# Nanobody mutants against the human Sp110 HSR domain

The target was the HSR domain of human Sp110 nuclear body protein.

Target sequence: MFTMTRAMEEALFQHFMHQKLGIAYAIHKPFPFFEGLLDNSIITKRMYMESLEACRNLIPVSRVVHNILTQLERTFNLSLLVTLFSQINLREYPNLVTIYRSFKRVGA

Starting nanobody, numbered sequentially rather than by an antibody scheme: QLQLVESGGGLVQAGGSLRLSCTASGSATDMGWFRQGPGKEREFVAVIIVPLGFTYYVDSVKGRFTISRDNAKNTLYLQMNSLKSEDTAVYYCAAKVRRRGGPEYWGKGTRVTVSS

A model of the two together, with the target as the first chain:
């Protein structure tokens, strides 16, 4: 990203924080959300295994997702958004589509 | 080395429109337009993030300018509508190959003059 576009990064980060709950509710099943994050090095293997264990212990998937997204705030970057809004995720999680469109409008 | 070649600049009357083009010699992660007006420092105009398609504009051009990209042709566009005299500048195409770090690649620029 160009150094002169820090305002864009900040606007995307602020929008991500405002949309976290909506994103979490759109992720209604663990696969392939957590695998996408792992395979793209967005989360560690430890974070991946802990998230799957939480789902096995019947913690609602949306709550597990909200927790992982909150942890990712400290390492927020465009790669998280590329992974989150991948074609696979948009197909498997249709409720992400309106959220993706809202991100496209942040700098418009 | 990524090469960028701008075209489409010219003289236009205030309220008019121009479309700038920039052809890239290869793929980029981020592409954008910058401009330098007479006696001014170069300023950011617009950027597009690939593959997300996210765009960002400086406030002074929002609603008037549209950035877009043709991936098949490696070509970046800037559609400039409702032009004002303050838009008079040399417009530069810029690109990055890496999202973080690495060099910024620049074209030689194309001149846009908006007459009153």
């Amino acid at each position: 990203m160009f150094t002169m576009t820090r305002a864009m990064e900040e606007a995307l980060f602020q929008h991500f924080m405002h949309q976290k709950l909506g994103i979490a509710y759109a992720i209604h099943k663990p696969f392939p959300f957590f695998e996408g994050l792992l395979d793209n090095s967005i989360i560690t293997k430890r974070m991946y295994m802990e998230s799957l264990e939480a789902c096995r212990n019947l913690i609602p998937v949306s709550r597990v997702v909200h927790n992982i997204l909150t942890q990712l705030e400290r390492t927020f970057n465009l790669s998280l958004l590329v992974t989150l809004f991948s074609q696979i995720n948009l197909r498997e999680y249709p409720n992400l589509v309106t959220i993706y469109r809202s991100f496209k409008r942040v700098g418009a | 080395q990524l090469q960028l070649v701008e075209s489409g600049g010219g003289l236009v009357q205030a309220g008019g429109s121009l479309r700038l083009s920039c052809t890239a010699s290869g793929s980029a992660t981020d592409m954008g337009w910058f401009r330098q007006g007479p006696g001014k420092e170069r300023e950011f105009v617009a950027v597009i993030i690939v593959p997300l398609g996210f765009t960002y504009y400086v406030d002074s051009v929002k609603g008037r300018f549209t950035i877009s990209r043709d991936n098949a042709k490696n070509t970046l566009y800037l559609q400039m509508n409702s032009l004002k005299s303050e838009d008079t500048a040399v417009y530069y195409c810029a690109a990055k190959v890496r999202r973080r770090g690495g060099p910024e690649y620049w074209g030689k620029g194309t001149r846009v003059t908006v007459s009153s």

All structures and shifts in binding were computed, and none was confirmed by measurement.

## Lys96Leu

With Lys96Leu, the binder was predicted to hold the target more weakly. Lys96 had rested against target Met1 and Phe2, whereas leucine reached only Phe2, and binder Phe54 lost target Phe85. New hydrogen bonds elsewhere apparently did not compensate. The starting design remained the parent.

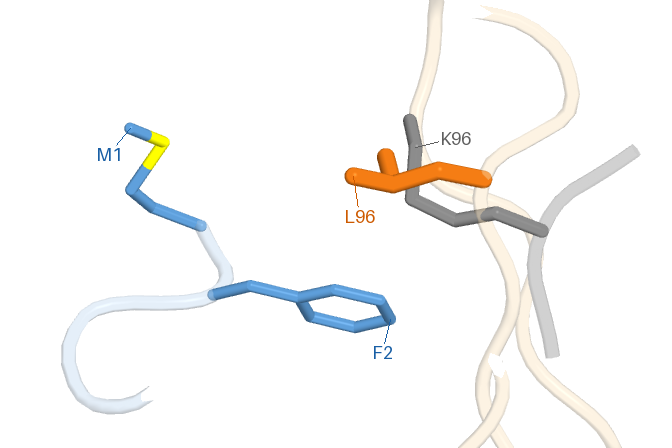
Lys96Leu beside target Met1 and Phe2, with the old side chain gray, the new one orange and target residues blue. Throughout, dashed lines are the polar contacts of just the one model drawn; the description keeps to bonds found in a majority of the models.

## Glu104Gln

Predicted affinity fell when the binder carried Glu104Gln, and the change was dropped. Glutamate had touched target Phe2, but its neutral counterpart made no lasting contact. Binder Pro103 met target Met1 and Phe2 instead, seemingly an inadequate replacement.

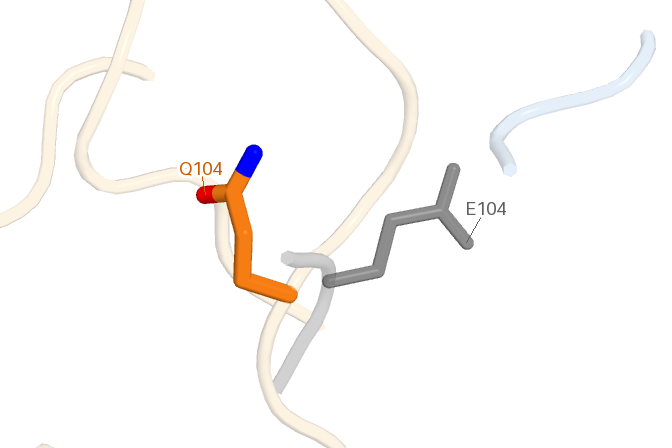
Glu104Gln, with the parent overlaid on the mutant's pose and no target residue near enough to draw.

## Ala94Trp

Ala94Trp yielded a looser binder in the model and was set aside. Both side chains contacted only target Phe2, but binder Asp30 and Val47 now lost that residue, suggesting that the bulky indole displaced existing packing.

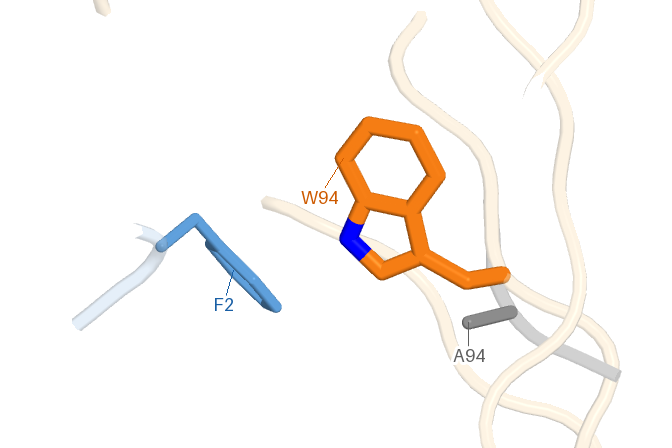
Ala94Trp beside target Phe2.

## Asp30Glu

The Asp30Glu mutant was a stronger predicted binder than the parent and replaced it. Aspartate had hydrogen-bonded to the backbone of target Met1 and leaned on Phe2. The longer glutamate only grazed target Phe2, Thr5 and Leu78, so the contacts did not explain the gain.

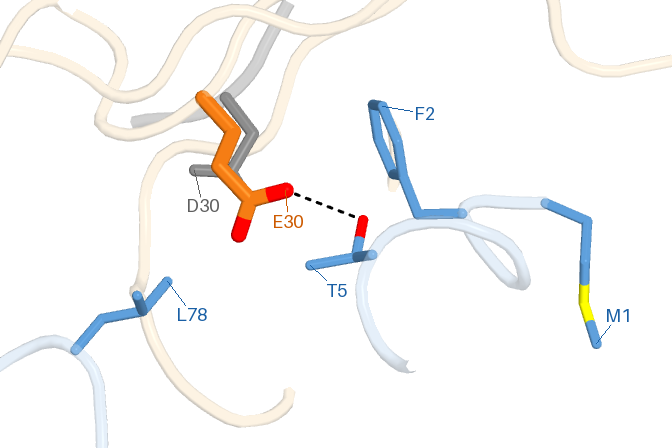
Asp30Glu with target Met1, Phe2, Thr5 and Leu78.

## Tyr56Trp

Of the parent and the Tyr56Trp mutant, neither was clearly the better predicted binder, and tyrosine stayed. Tryptophan kept the contacts with target Ala7, Met8 and Gly107 and added Ala11 and Val106. Losses elsewhere, at target Val82 and Phe85, may have offset the larger ring's reach.

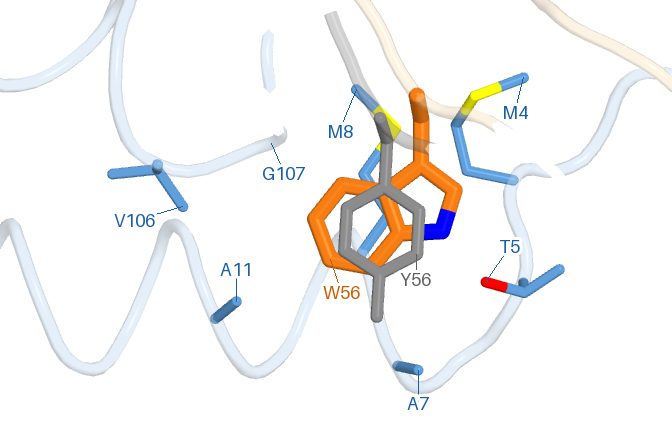
Tyr56Trp among target residues including Ala7, Met8, Ala11, Val106 and Gly107.

## Ile49Phe

Ile49Phe was computed to favor binding and was carried forward. Phenylalanine retained target Met8 and Leu78 and also reached Val82, which binder Pro51 released. The ring plausibly fitted this hydrophobic helical surface better than the β-branched isoleucine.

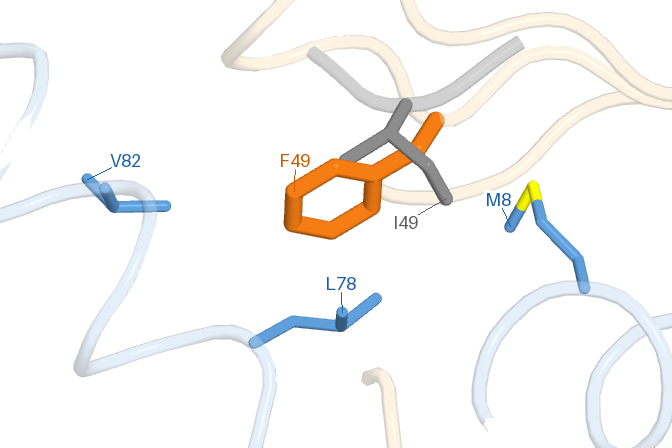
Ile49Phe with target Met8, Leu78 and Val82.

## Tyr56Lys/Glu104Ile

With Tyr56Lys/Glu104Ile, the target was expected to be held far more weakly, and neither change was kept. Lys56 retained target Met4, Met8 and Gly107 but lost Ala7. Ile104 lay against target Met1 and Phe2 but could not reproduce glutamate's hydrogen bond to the Phe2 backbone. This mutant alone could not apportion the loss between the changes.

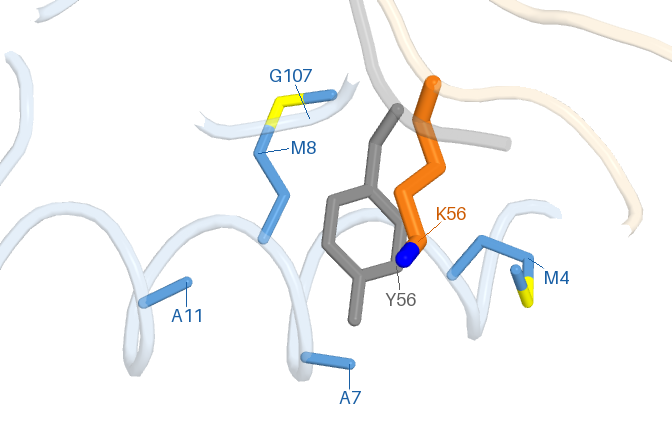
Tyr56Lys with target Met4, Ala7, Met8, Ala11 and Gly107.

## Glu104Phe

Modelled affinity held roughly steady with Glu104Phe, leaving the parent in place. The ring settled against target Met4, giving up glutamate's contact with Met1 and its hydrogen bond to the Phe2 backbone. Binder Phe34 and Val47 also gained target Met4, so nonpolar packing may have balanced the lost bond.

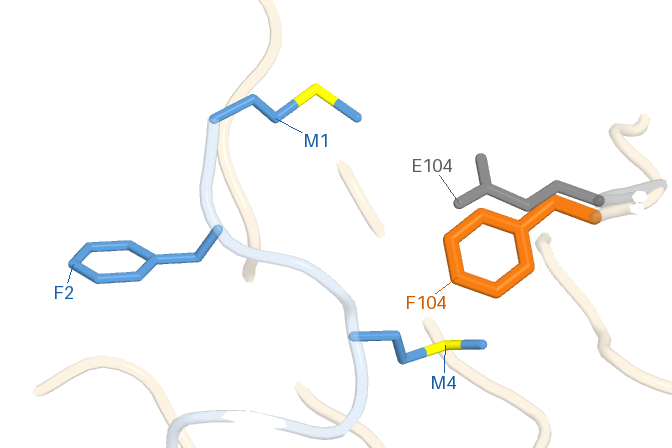
Glu104Phe with target Met1, Phe2 and Met4.

## Glu30Ser/Gly102Asp

Glu30Ser/Gly102Asp yielded a tighter predicted binder, which became the parent. Position 30 exchanged a hydrogen bond to target Thr5 for packing against Met4, while position 102 had no persistent contact before or after. Binder Phe34 also gained target Met4, and binder Glu104 hydrogen-bonded to its backbone. Closer engagement of this methionine may have helped, although this comparison credited neither change individually.

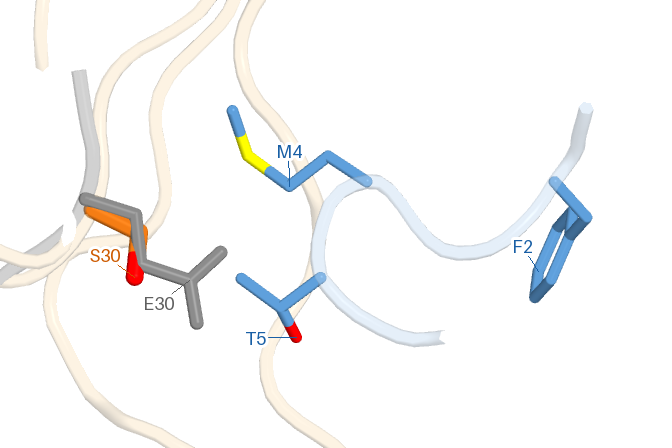
Glu30Ser with target Phe2, Met4 and Thr5.

## Ala94Met

The Ala94Met mutant was a far weaker binder than the parent in the model and was discarded. Alanine had brushed target Met4, and methionine only brushed Met1. Target Met4 lost both its packing with binder Phe34 and its hydrogen bond with binder Glu104. As with tryptophan, bulk here probably disturbed neighboring contacts.

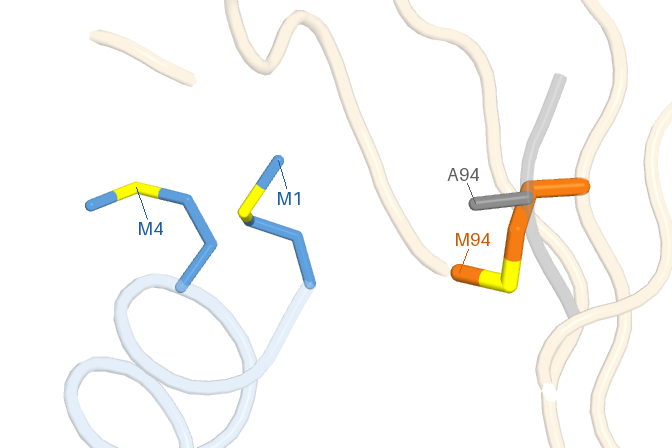
Ala94Met with target Met1 and Met4.

## Phe49Glu

Between the parent and the Phe49Glu mutant, the prediction favored neither, so phenylalanine remained. Glutamate kept target Met8 but lost Leu78 and Val82, while binder Pro51 regained the latter. Tolerance of a charge beside this nonpolar patch was surprising and suggested that the ring's additional contacts were dispensable.

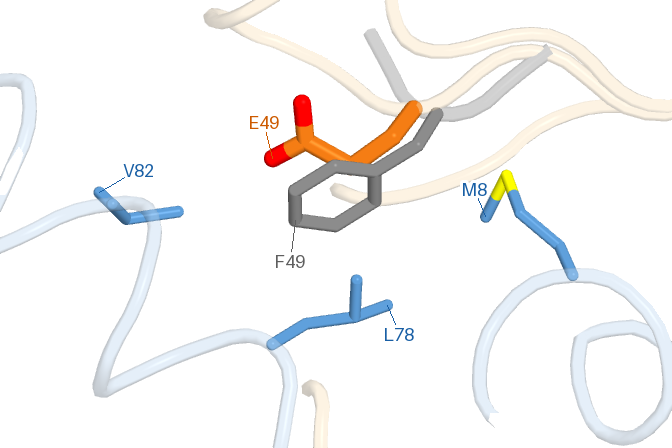
Phe49Glu with target Met8, Leu78 and Val82.

## Glu104Ile

Glu104Ile alone was predicted to be unfavorable and was not adopted. Isoleucine still touched target Met4 but forfeited the hydrogen bond to its backbone. Unlike phenylalanine earlier, it may have offered too little surface to offset a lost bond.

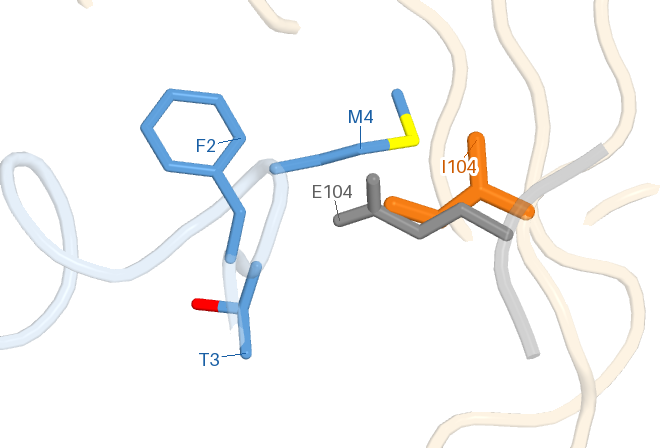
Glu104Ile with target Phe2, Thr3 and Met4.

## Ser30Glu

With Ser30Glu, the modelled hold on the target weakened, and serine was retained. Glutamate contacted target Thr5 instead of Met4, and binder Glu104 lost its bond to the target backbone. Because binder Asp102 stayed in place, this reversal isolated a benefit of serine, perhaps that its small size preserved the arrangement around target Met4.

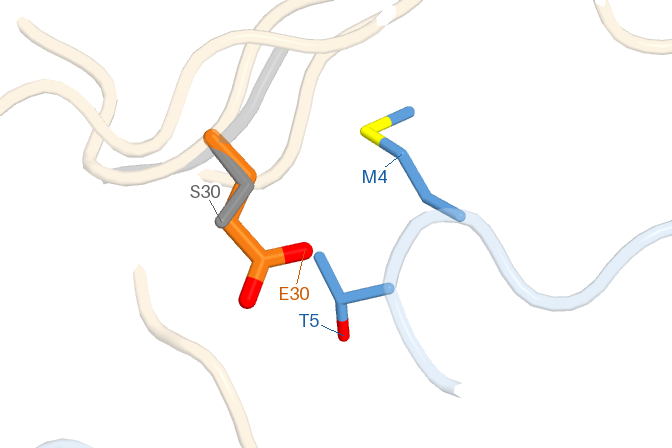
Ser30Glu with target Met4 and Thr5.

## Tyr56Phe

Computed affinity fell sharply when the binder carried Tyr56Phe, and the parent stood. Phenylalanine lost target Ala7 but kept Met8, Ala11 and Gly107 and added Leu12 and Val106. These contacts did not explain so large a loss. Since tryptophan had been tolerated, a polar group on the ring may have mattered, though no hydrogen bond from it was seen.

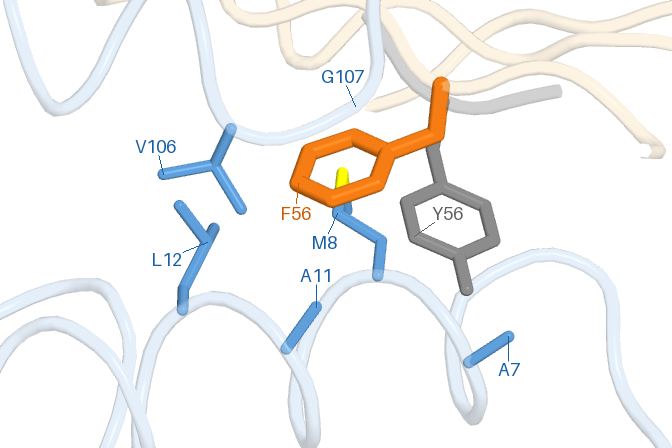
Tyr56Phe with target Ala7, Met8, Ala11, Leu12, Val106 and Gly107.

## Lys96Leu

Lys96Leu, applied to the current parent, yielded a tighter predicted binder and was kept. Lysine had only skimmed target Met4, and leucine lightly touched Met4 and Thr5. Elsewhere, binder Phe54 gained target Phe85, and binder Arg100 packed against target Glu9. The same change had hurt the starting design, where lysine lay against target Met1 and Phe2. With that packing already gone, replacing lysine presumably cost little.

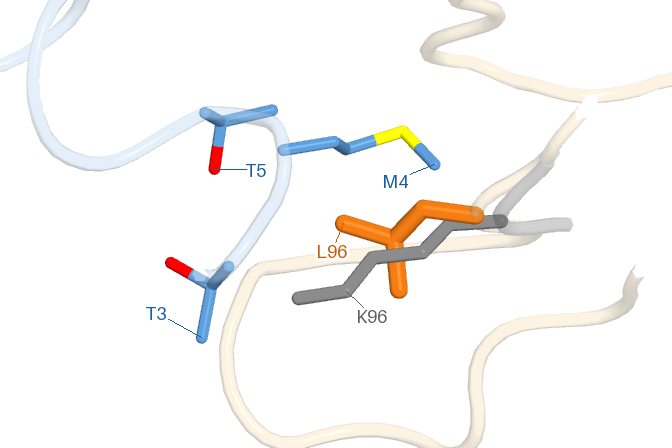
Lys96Leu with target Thr3, Met4 and Thr5.

## Tyr56Thr

The Tyr56Thr mutant was predicted to bind far more weakly than the parent and was rejected. Threonine kept target Gly107 but lost Ala7, Met8 and Ala11, probably being too short to reach that helix. A new backbone hydrogen bond between binder Thr55 and target Gly107 did not make up the difference.

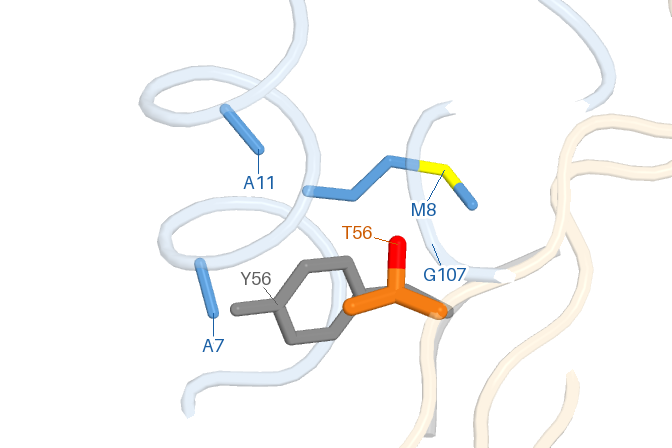
Tyr56Thr with target Ala7, Met8, Ala11 and Gly107.

## Phe49Ile

Of the parent and the Phe49Ile mutant, the parent was by far the better predicted binder and was retained. Isoleucine kept target Met8 and Leu78 but lost Val82, the binder shifted position, and its Val47 lost target Met4 and Met8. Because glutamate had given up target Val82 without evident penalty, isoleucine's β-branched shape seemed a likelier cause than that missing contact.

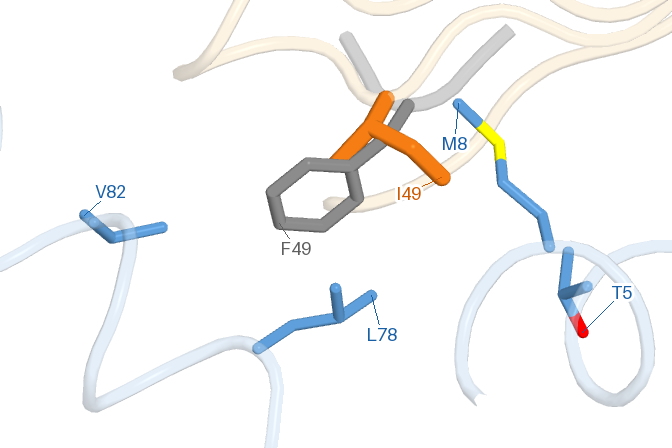
Phe49Ile with target Thr5, Met8, Leu78 and Val82.

## Asp30Ser/Ile49Phe/Lys96Leu/Gly102Asp

The best design overall carried these four changes and was predicted to bind far better than the start, with a confidently modelled interface.

Final sequence: QLQLVESGGGLVQAGGSLRLSCTASGSATSMGWFRQGPGKEREFVAVIFVPLGFTYYVDSVKGRFTISRDNAKNTLYLQMNSLKSEDTAVYYCAALVRRRGDPEYWGKGTRVTVSS

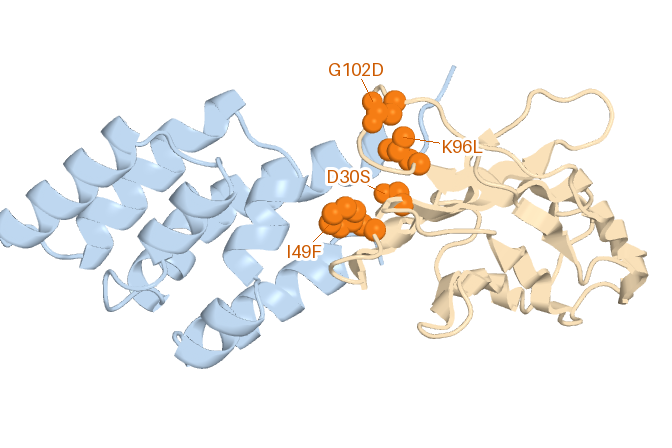
The final complex, with the target pale blue, the binder pale orange and side chains that differ from the start as orange spheres.

## What the predictions favored

The predictions favored a largely hydrophobic binding face. Binder Phe34, Phe44 and Val47 gathered around target Met4, and binder Phe49 spanned target Met8, Leu78 and Val82. Binder Leu52 and Phe54 covered the helical patch around target Leu81, Phe85 and Tyr100. Polar anchors joined binder Arg100 to target Glu9 by a salt bridge, and the backbone of binder Leu52 to target Tyr100 by a hydrogen bond. Of these binder positions, only 49 was varied, and it accepted phenylalanine or glutamate.

Binder position 56, facing target Ala7, Met8, Ala11 and Gly107, called for an aromatic ring with a polar group, either tyrosine or tryptophan. Position 104 suited glutamate, which bonded to the backbone of target Met4, although phenylalanine was comparable in an earlier parent. Small residues were preferred at 30 (serine) and 94 (alanine). Leucine at 96 was favored only after other changes, and the contribution of binder Asp102 was never isolated.

On the binder, the predictions argued against bulk at 94, isoleucine at 49, phenylalanine or threonine at 56, glutamine or isoleucine at 104, and acidic residues at 30.